Designing a minibinder against a uridylate kinase

A phenylalanine on a loop, flanked by proline and valine, is the landmark of this site on uridylate kinase from the Patescibacteria group. Lysines and arginines lie all around it. The effects described here come from structure prediction, so structures and outcomes alike are computed and real binding may differ.

Target: MATLAYKRILLKLSGEALGNRGSGIDLAKLQAAANIIKTAKKLGVQIGIVMGGGNWWRKRDAGKRIEPVTSDYIGMLGTVLNSLALRDVLKRNGVRAVVQSFLVTAPGLAKVNIKKAVKDLSAGQVVIFAAGTGKPFVTTDTAAAQRARDIKASAIFKVGDVDGVYTADPNKNRNAKKFSELTFTEAARRRLKIFDQGAYKICQRAKIPLVVFKLSRTNLLKALRGGKVGTIIS

Starting minibinder: ERVIIIDVNDFSKLIDILKPNEEVPVLVKFDDGEYYPGTAYVDDDDDDGDPNRVRFYSGDDDDDYFEYLDA

Predicted structure:
């Protein structure tokens, strides 16, 4: 009998899972992500999602003409765009999903309510949290850690194009080695870039492990069953 | 020893006074006009090509979080 290693996860999806940098949404990538989530839902796992927005907006793309506060709000709105698109494609694939946002509300886009989110997760709905924390200078990784704590997730899965956490940038250093596991204390001490310092502290205090792997159906299902995939930080 | 009090619109200027790996207590006035305690630090994560990012973190249950989460 195969059992879930994690009953409820917070899935952090990068914007690149839905589209290339600066190109907005790629419908083929969006459909692929939705199919992977659908397959995972068949295992009975409860899934909260925090979206990144880098496919719409990167801070360095602003140059010096856009104030940092405004740039962060633009990025947060990009995550709302991604969240709405993912919800609709999930629904068309038979996966019930709702979106909550800290920044804006609209028909189909409710204000964040954690009690409602937990109820919806328990009822088998995917809950997508858009617009990070609604505050500039707070990362989506910190938002993911906070949401995971709020919903009492048993793990955070940070997924995208990165296949794990390395000792150095593997694109710039031939000697970079992938960690199979490490502690939050060590990750923070080394200032590893996969998560920010605030997010490490939240996860450590809440005792919520972070699992980092490249998004694929195989990897997600393996991680949900407790198999070795990517890097686990705990 | 002293908490830095700063408006959110000036927050990025902390890059001029923070050292690498330095974390300082702050009280930030966000756009709602309210002050929020937390920690400011330099995020040197270069995944977006912005090596001089200053970030805000609040690990405590502050009123801002519970107010938004319960509404």
């Amino acid at each position: 009998m195969a059992t879930l290693a994690y009953k409820r996860i917070l899935l952090k999806l990068s914007g690149e899972a839905l589209g290339n940098r600066g190109s907005g949404i790629d419908l083929a990538k969006l459909q692929a992500a939705a199919n992977i989530i659908k397959t995972a839902k068949k295992l009975g796992v409860q899934i909260g999602i925090v979206m990144g927005g880098g496919n719409w907006w990167r801070k360095r793309d602003a140059g010096k003409r856009i104030e940092p506060v405004t740039s962060d709000y633009i990025g947060m709105l990009g995550t709302v765009l991604n969240s709405l698109a993912l919800r609709d494609v999930l629904k068309r694939n038979g996966v019930r999903a709702v979106v909550q946002s800290f920044l804006v509300t609209a028909p189909g886009l409710a204000k964040v309510n954690i009690k409602k989110a937990v109820k919806d997760l328990s009822a088998g709905q995917v809950v997508i949290f858009a617009a990070g924390t609604g505050k500039p200078f707070v990362t989506t990784d910190t938002a993911a850690a906070q949401r995971a704590r709020d919903i009492k997730a048993s793990a955070i899965f940070k997924v995208g194009d990165v296949d794990g956490v390395y000792t150095a940038d593997p694109n710039k250093n031939r000697n970079a080695k992938k960690f199979s596991e490490l502690t939050f204390t060590e990750a923070a001490r080394r200032r590893l870039k996969i998560f920010d310092q605030g997010a490490y502290k939240i996860c450590q205090r809440a005792k919520i492990p972070l699992v980092v792997f490249k998004l694929s159906r195989t990897n997600l299902l393996k991680a949900l069953r407790g198999g070795k995939v990517g890097t686990i930080i705990s | 020893e002293r908490v830095i009090i700063i408006d959110v619109n000036d927050f990025s200027k902390l890059i001029d006074i923070l050292k690498p790996n330095e974390e300082v207590p702050v009280l930030v006035k966000f756009d709602d006009g309210e002050y929020y305690p937390g920690t400011a630090y330099v995020d040197d994560d270069d995944d977006d090509g912005d090596p001089n990012r200053v970030r805000f973190y609040s690990g405590d249950d502050d009123d801002d979080y519970f107010e938004y989460l319960d509404a």

Substitutions are always in the binder, and each trial is made on, and compared with, the current lead, initially the starting design.

Trial 1. What do Gly49Asp/Arg55Lys/Tyr57Leu do? Loop residue Gly49 grazes target Arg60. On a strand, Arg55 lies against target Thr139 near Lys59, and Tyr57 against target Gly198, Lys201 and Ile202.

Result: The variant is predicted to bind more tightly and becomes the current lead. Asp49 forms a salt bridge with target Arg60, a plausible gain. Lys55 keeps the old contacts, and Leu57 retains target Gly198 and Ile202.

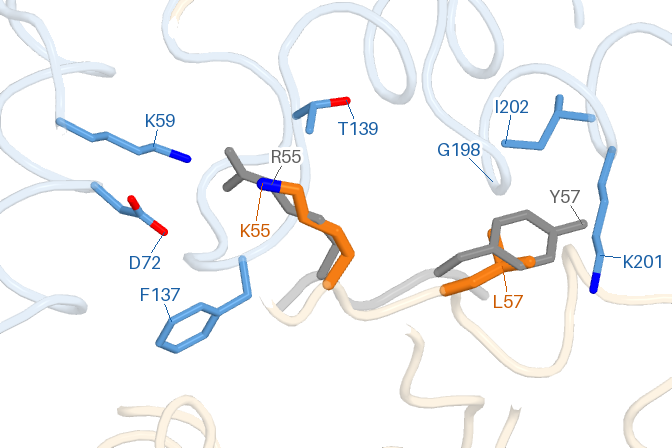
Tyr57Leu and Arg55Lys near target Thr139, Gly198 and Ile202, with old side chains gray, new ones orange and target residues blue. Throughout, dashed lines are the polar contacts of just the one model drawn; the description keeps to bonds found in a majority of the models.

Trial 2. How does Asn21Gly/Phe30Tyr fare? Asn21 hydrogen-bonds to target Arg191, and Phe30 rests on target Lys135 and Pro136.

Result: The pair is predicted to be harmful, and the binder cannot be placed reliably. Glycine cannot make the side-chain hydrogen bond, but either substitution could be responsible.

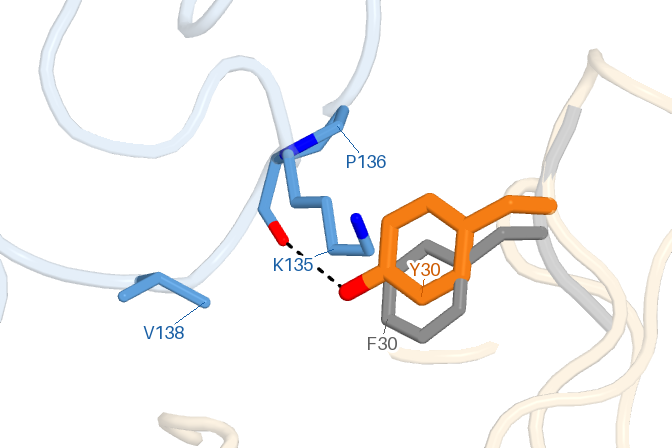
Phe30Tyr beside target Lys135 and Pro136.

Trial 3. What follows from Tyr41Arg/Asp60Glu/Asp61Gly? Tyr41 hydrogen-bonds to target Asp196 and the Gly198 backbone. Asp60 has no regular partner, while Asp61 engages target Gln146, Arg149 and Ile202.

Result: Predicted binding is weaker, with an uncertain pose. Giving up both the aromatic ring and the acid that pairs with target Arg149 is a likely cause.

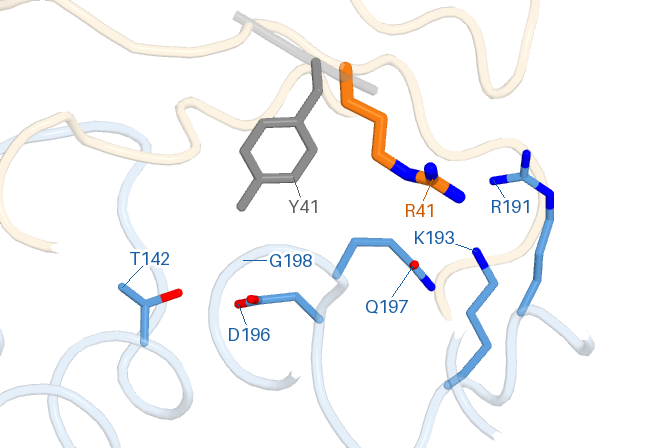
Tyr41Arg near target Asp196, Gln197 and Gly198.

Trial 4. What about Asp49Ser/Val54Glu? Asp49 pairs with target Arg60, and strand residue Val54 just reaches target Phe137.

Result: This design is far inferior by the score and has no dependable pose. Serine cannot form the salt bridge, and glutamate may sit poorly beside a hydrophobic ring.

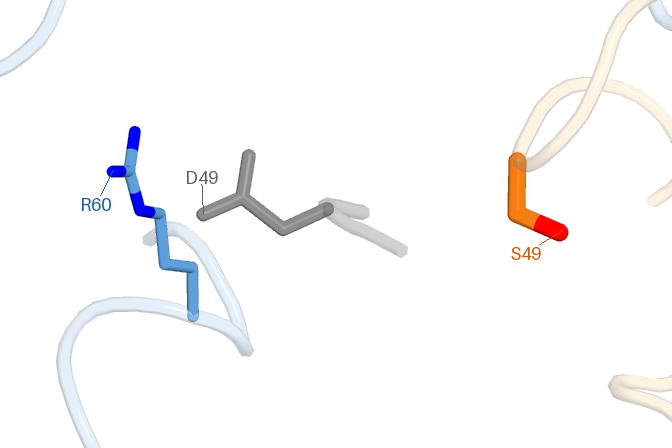
Asp49Ser near target Arg60, with the variant overlaid on the earlier pose.

Trial 5. What is the effect of Asn9Leu/Asp63Lys? Asn9, in the first helix, brushes target Val69, and Asp63 forms a salt bridge with target Arg205.

Result: The pair is predicted to be harmless, with little change, and the current lead stays. Leu9 settles against target Val69, while Lys63 finds no lasting partner. The effects may cancel, or both may be small.

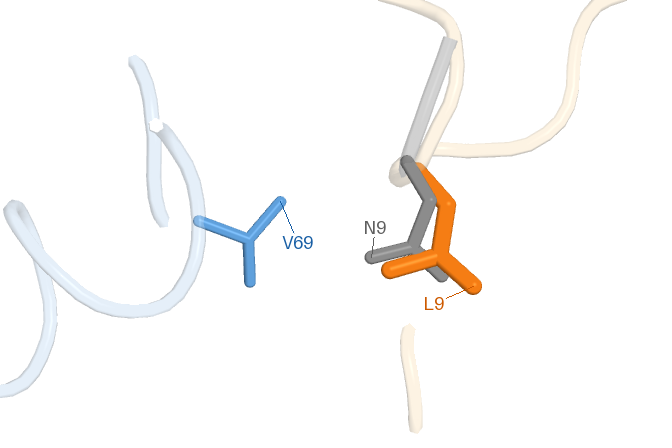
Asn9Leu beside target Val69.

Trial 6. How about Asp31Trp/Asp43Gln/Phe56Met/Asp63Tyr? Asp31 hydrogen-bonds to target Tyr73, Asp43 sits by the like-charged target Asp196, and Asp63 pairs with target Arg205. Phe56 lies on target Val138 and bonds backbone to backbone with Phe137.

Result: The variant is predicted to bind more weakly, and its placement is unclear. Removing acids may hurt against this basic site, as may altering the paired strand.

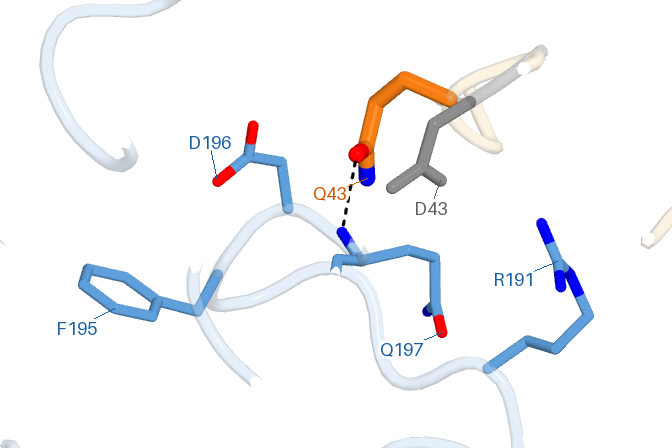
Asp43Gln near target Asp196 and Gln197.

Trial 7. What do Asp45Ser/Asp60Glu/Tyr65Phe do? None of these binder residues touches the target consistently.

Result: The set is predicted to be helpful and is carried forward. Ser45 lies against target Lys193, while Glu60 and Phe65 remain unengaged. Nearby, binder Asp47 gains a salt bridge to target Lys12 and a hydrogen bond to Thr140, so the acidic loop may be better seated.

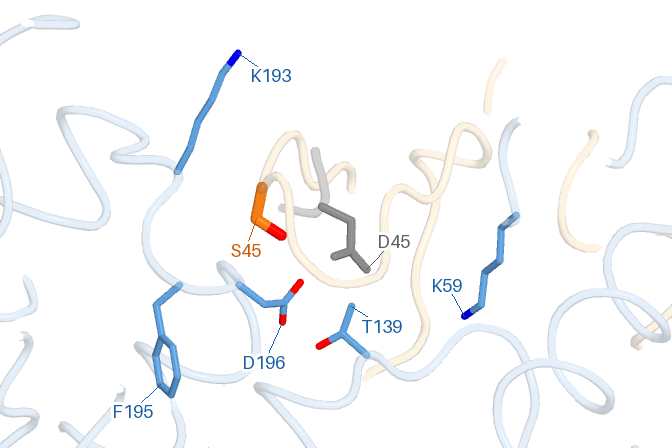
Asp45Ser near target Lys193, Phe195 and Asp196.

Trial 8. What happens with Asn21Ser/Glu23Gln/Ser45Arg/Asp64Pro? The old residues meet target Arg191, Lys201, Lys193 and Arg205, respectively, the two acids through salt bridges.

Result: Weaker binding is predicted. The pose shifts, and binder positions 21, 23 and 64 lose their partners. Arg45 pairs with target Asp141 but also approaches the positive Lys158, which probably makes it poor compensation.

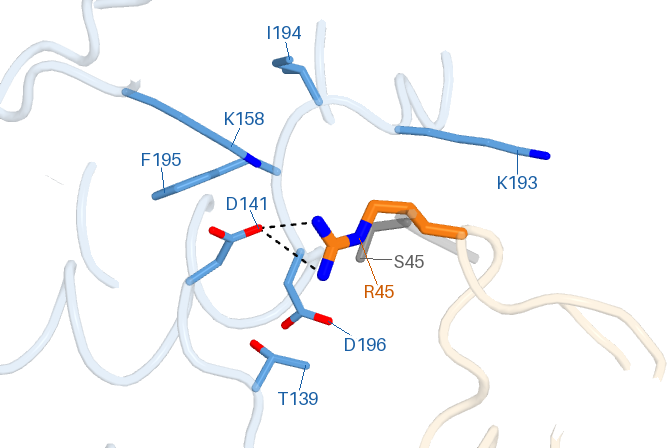
Ser45Arg among target Asp141, Lys158 and Lys193.

Trial 9. How does Phe30Tyr/Ser45Asn compare? Phe30 rests on target Lys135 and Pro136, and Ser45 on target Lys193.

Result: It is inferior by the score, although Tyr30 and Asn45 add hydrogen bonds to the target backbone at Pro136 and Lys193. Binder Asp47 loses target Thr140 and binder Asp49 loses target Arg21, suggesting that local gains come at the acidic loop's expense.

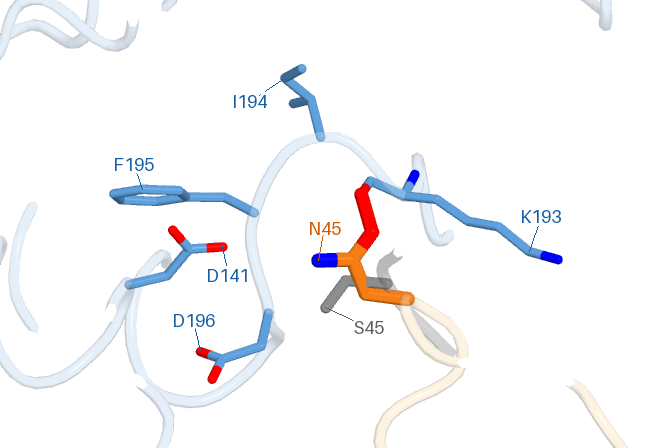
Ser45Asn beside target Lys193 and Phe195.

Trial 10. What comes of Phe11Leu/Glu23Arg/Lys55Arg? Phe11 and Lys55 both contact target Phe137, Lys55 also meets target Thr139, and Glu23 pairs with target Lys201.

Result: Together they are predicted to be harmful. Leu11 still reaches target Phe137, but Arg23 faces target Lys201 and Arg55 nears target Lys59. Repulsion between positive charges is the likeliest explanation.

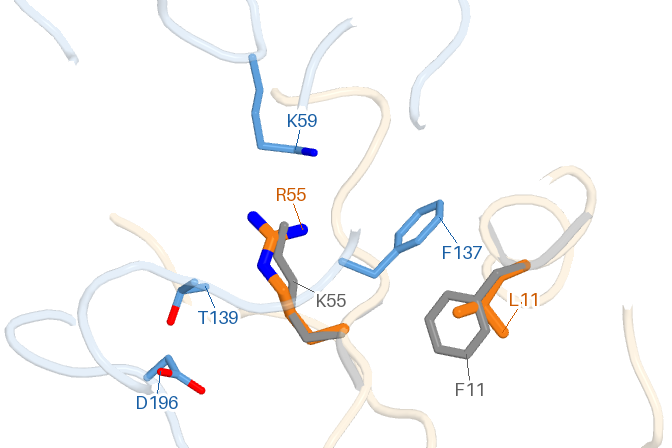
Lys55Arg and Phe11Leu near target Lys59, Phe137 and Thr139.

Trial 11. What do Pro20Tyr/Asp31Met/Asp48Glu bring? The Pro20 backbone accepts a hydrogen bond from target Arg191, Asp31 bonds to target Tyr73, and Asp48 touches target Lys59.

Result: The design is predicted to bind more weakly. Met31 trades its hydrogen bond for packing on target Val69 and Tyr73, while Tyr20 and Glu48 disengage. Binder Asn21 also releases target Arg191, so lost polar contacts may outweigh the packing.

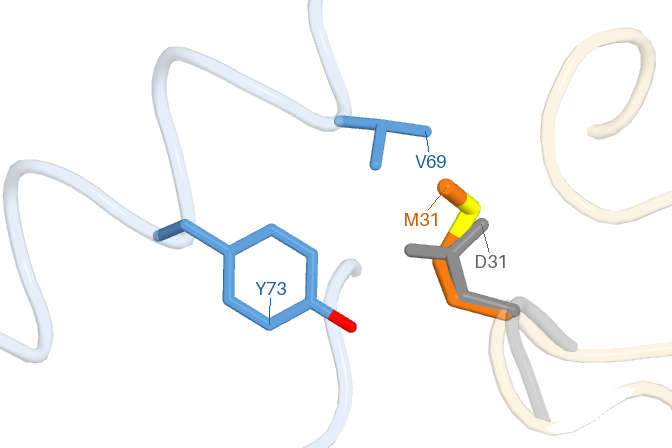
Asp31Met beside target Val69 and Tyr73.

Trial 12. What about Asp46Asn/Leu57Phe? Asp46 skims target Lys193, and Leu57 sits on target Gly198 and Ile202.

Result: Much weaker binding is predicted. Asn46 has no steady partner, and Phe57 additionally reaches target Lys201, while binder Tyr41 loses packing on target Asp196 and Gln197. The ring may crowd this helix, though the contacts hardly explain so large a drop.

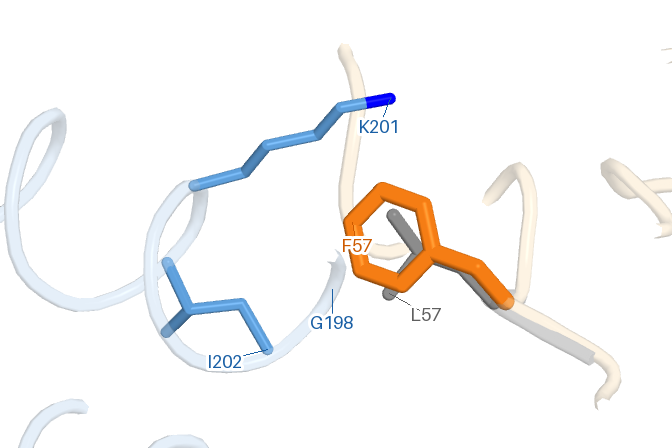
Leu57Phe against target Gly198, Lys201 and Ile202.

Trial 13. How does Glu23Asp/Asp31Thr/Asp43Ala/Ser45Phe fare? The old residues engage target Lys201, Tyr73, Asp196 with the Gln197 backbone, and Lys193, respectively.

Result: The set is predicted to be very harmful. Asp23 and Thr31 preserve their polar bonds, but Ala43 loses contact and Phe45 lies against target Lys158, Lys193 and Ile194. The pose shifts, perhaps to accommodate that bulk.

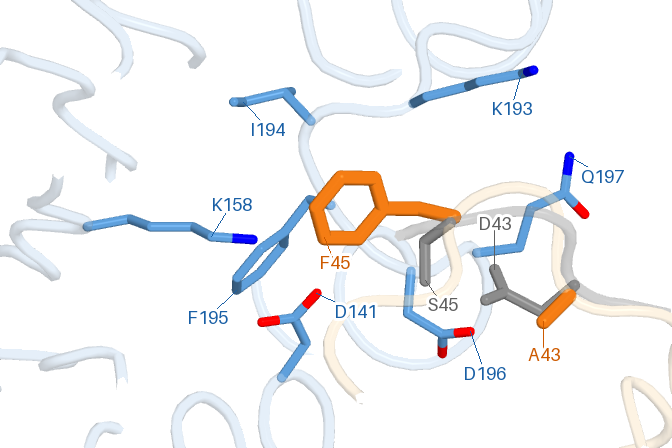
Ser45Phe and Asp43Ala near target Lys158, Lys193 and Asp196.

Trial 14. What follows from Val42Leu/Ser45Asp/Asp49Gly? The Val42 backbone bonds to target Arg191, Ser45 touches target Lys193, and Asp49 pairs with target Arg21 and Arg60.

Result: The variant is inferior by the score. Leu42 keeps the backbone bond, but Asp45 and Gly49 make only glancing contact. Losing the arginine salt bridges probably matters, consistent with trials 1 and 4.

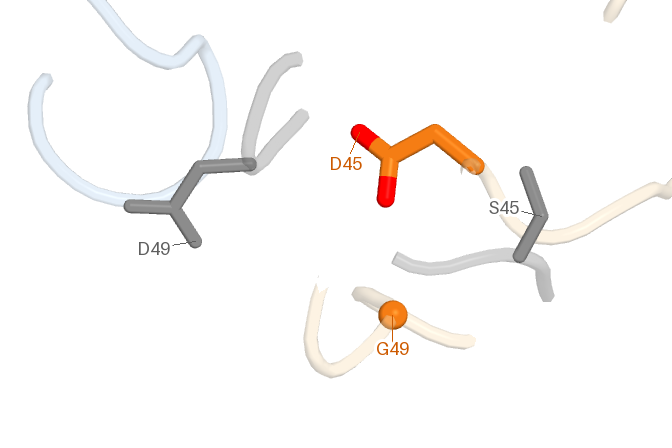
Asp49Gly and Ser45Asp, with the old binder overlaid on the new pose and no target residue near enough to draw.

Trial 15. What do Asn9Ile/Glu23Gln/Phe30Ile/Asp47Asn do? Asn9 grazes target Val69, Glu23 pairs with target Lys201, and Phe30 rests on target Lys135 and Pro136. Asp47 engages target Lys12, Thr140 and Asp141.

Result: The variant is predicted to bind far more weakly, with no trustworthy pose. Neutralizing both acids and removing the ring could each contribute.

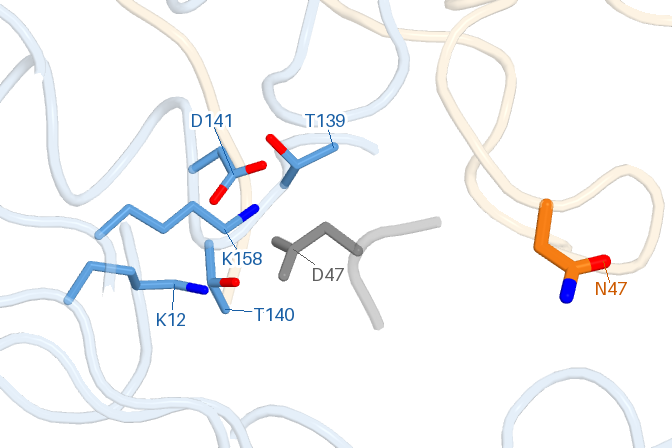
Asp47Asn near target Lys12, Thr140 and Asp141, with the variant overlaid on the earlier pose.

Trial 16. What happens with Ser12Ala/Phe30Tyr/Pro51Gly/Asp63Pro? Ser12 touches target Pro68 and Phe137, Phe30 target Lys135 and Pro136, and Pro51 target Lys59 and Arg60. Asp63 pairs with target Arg205.

Result: This design is superior by the score and becomes the current lead. Ala12 keeps its contacts, Tyr30 bonds to the target Pro136 backbone, and Pro63 meets target Lys201. Gly51 loses contact but may free the loop. Since Phe30Tyr also appeared in two inferior variants, its hydrogen bond alone seems insufficient.

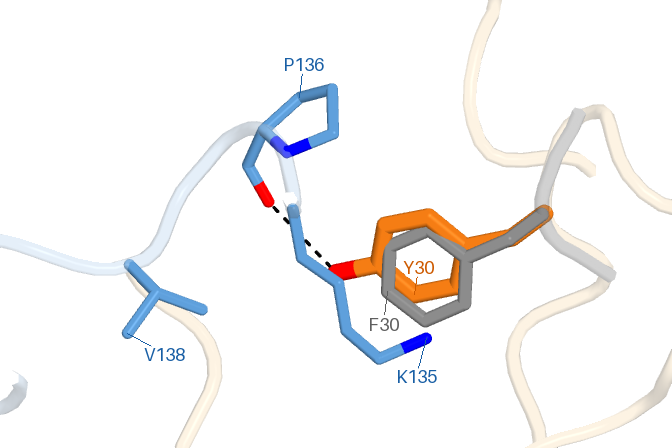
Phe30Tyr beside target Lys135, Pro136 and Val138.

Trial 17. What is the effect of Tyr36His/Asp48Tyr? Tyr36 hydrogen-bonds to target Lys135, and Asp48 forms a salt bridge with target Arg60.

Result: Tighter binding is predicted, and both substitutions are kept. His36 has little contact, but Tyr48 nestles among target Gly53, Trp57, Asp72, Gly75, Met76, Thr79 and Thr140, with a backbone bond to Lys59. Filling this pocket with a ring probably drives the gain.

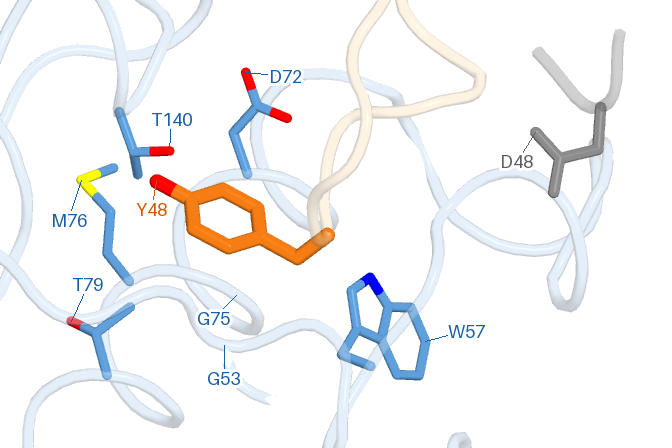
Asp48Tyr among target Trp57, Met76, Thr79 and Thr140, with the old binder overlaid on the new pose.

Trial 18. How does Asp31Leu/Tyr48Asp/Asp50Phe compare? Asp31 bonds to target Tyr73, Tyr48 fills the pocket, and Asp50 pairs with target Arg58 and Arg60.

Result: The set is predicted to be harmful. Leu31 only packs against target Tyr73, and Asp48 disengages. Phe50 takes over part of the pocket, at target Asp72, Gly75, Met76 and Thr140, but apparently cannot repay the lost packing and salt bridges.

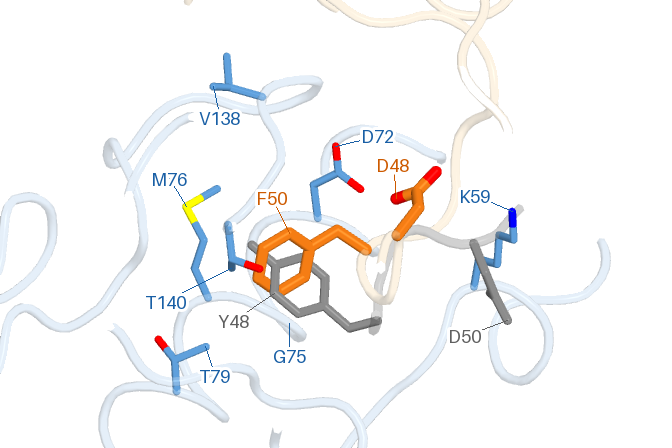
Tyr48Asp and Asp50Phe near target Asp72, Met76 and Thr140, with the old binder overlaid on the new pose.

The best design comes from trial 17 and also carries the substitutions of trials 1, 7 and 16. It is far superior to the start by the score, with a confidently predicted interface.

Final minibinder: ERVIIIDVNDFAKLIDILKPNEEVPVLVKYDDGEYHPGTAYVDDSDDYDDGNRVKFLSGEDDPDFFEYLDA

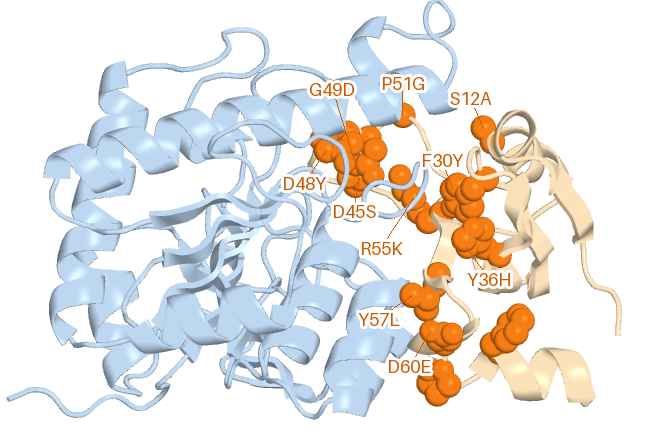
The final complex, with the target pale blue, the binder pale orange and side chains that differ from the start as orange spheres.

What does this target want? No substitution was tested alone, so these preferences are inferred. The predictions favor an aromatic ring at binder position 48, in the pocket by target Trp57 and Met76, and nonpolar side chains at 8, 11 and 12 around target Phe137. Binder Phe56 pairs with that residue's backbone, while tyrosines at 30 and 41 combine packing with hydrogen bonds at target Pro136 and Asp196.

Around this core, the predictions favor acids at binder positions 23, 50 and 61, facing target Lys201, Arg58 with Arg60, and Arg149. Hydrogen-bonding side chains suit binder 21, 31 and 47. Asp49 appears useful in earlier leads, though it ends up near target Asp72 without its salt bridges. The predictions argue against bulk at 45, a ring in place of Leu57, positive charge at 23, and stripping away acids that have basic partners.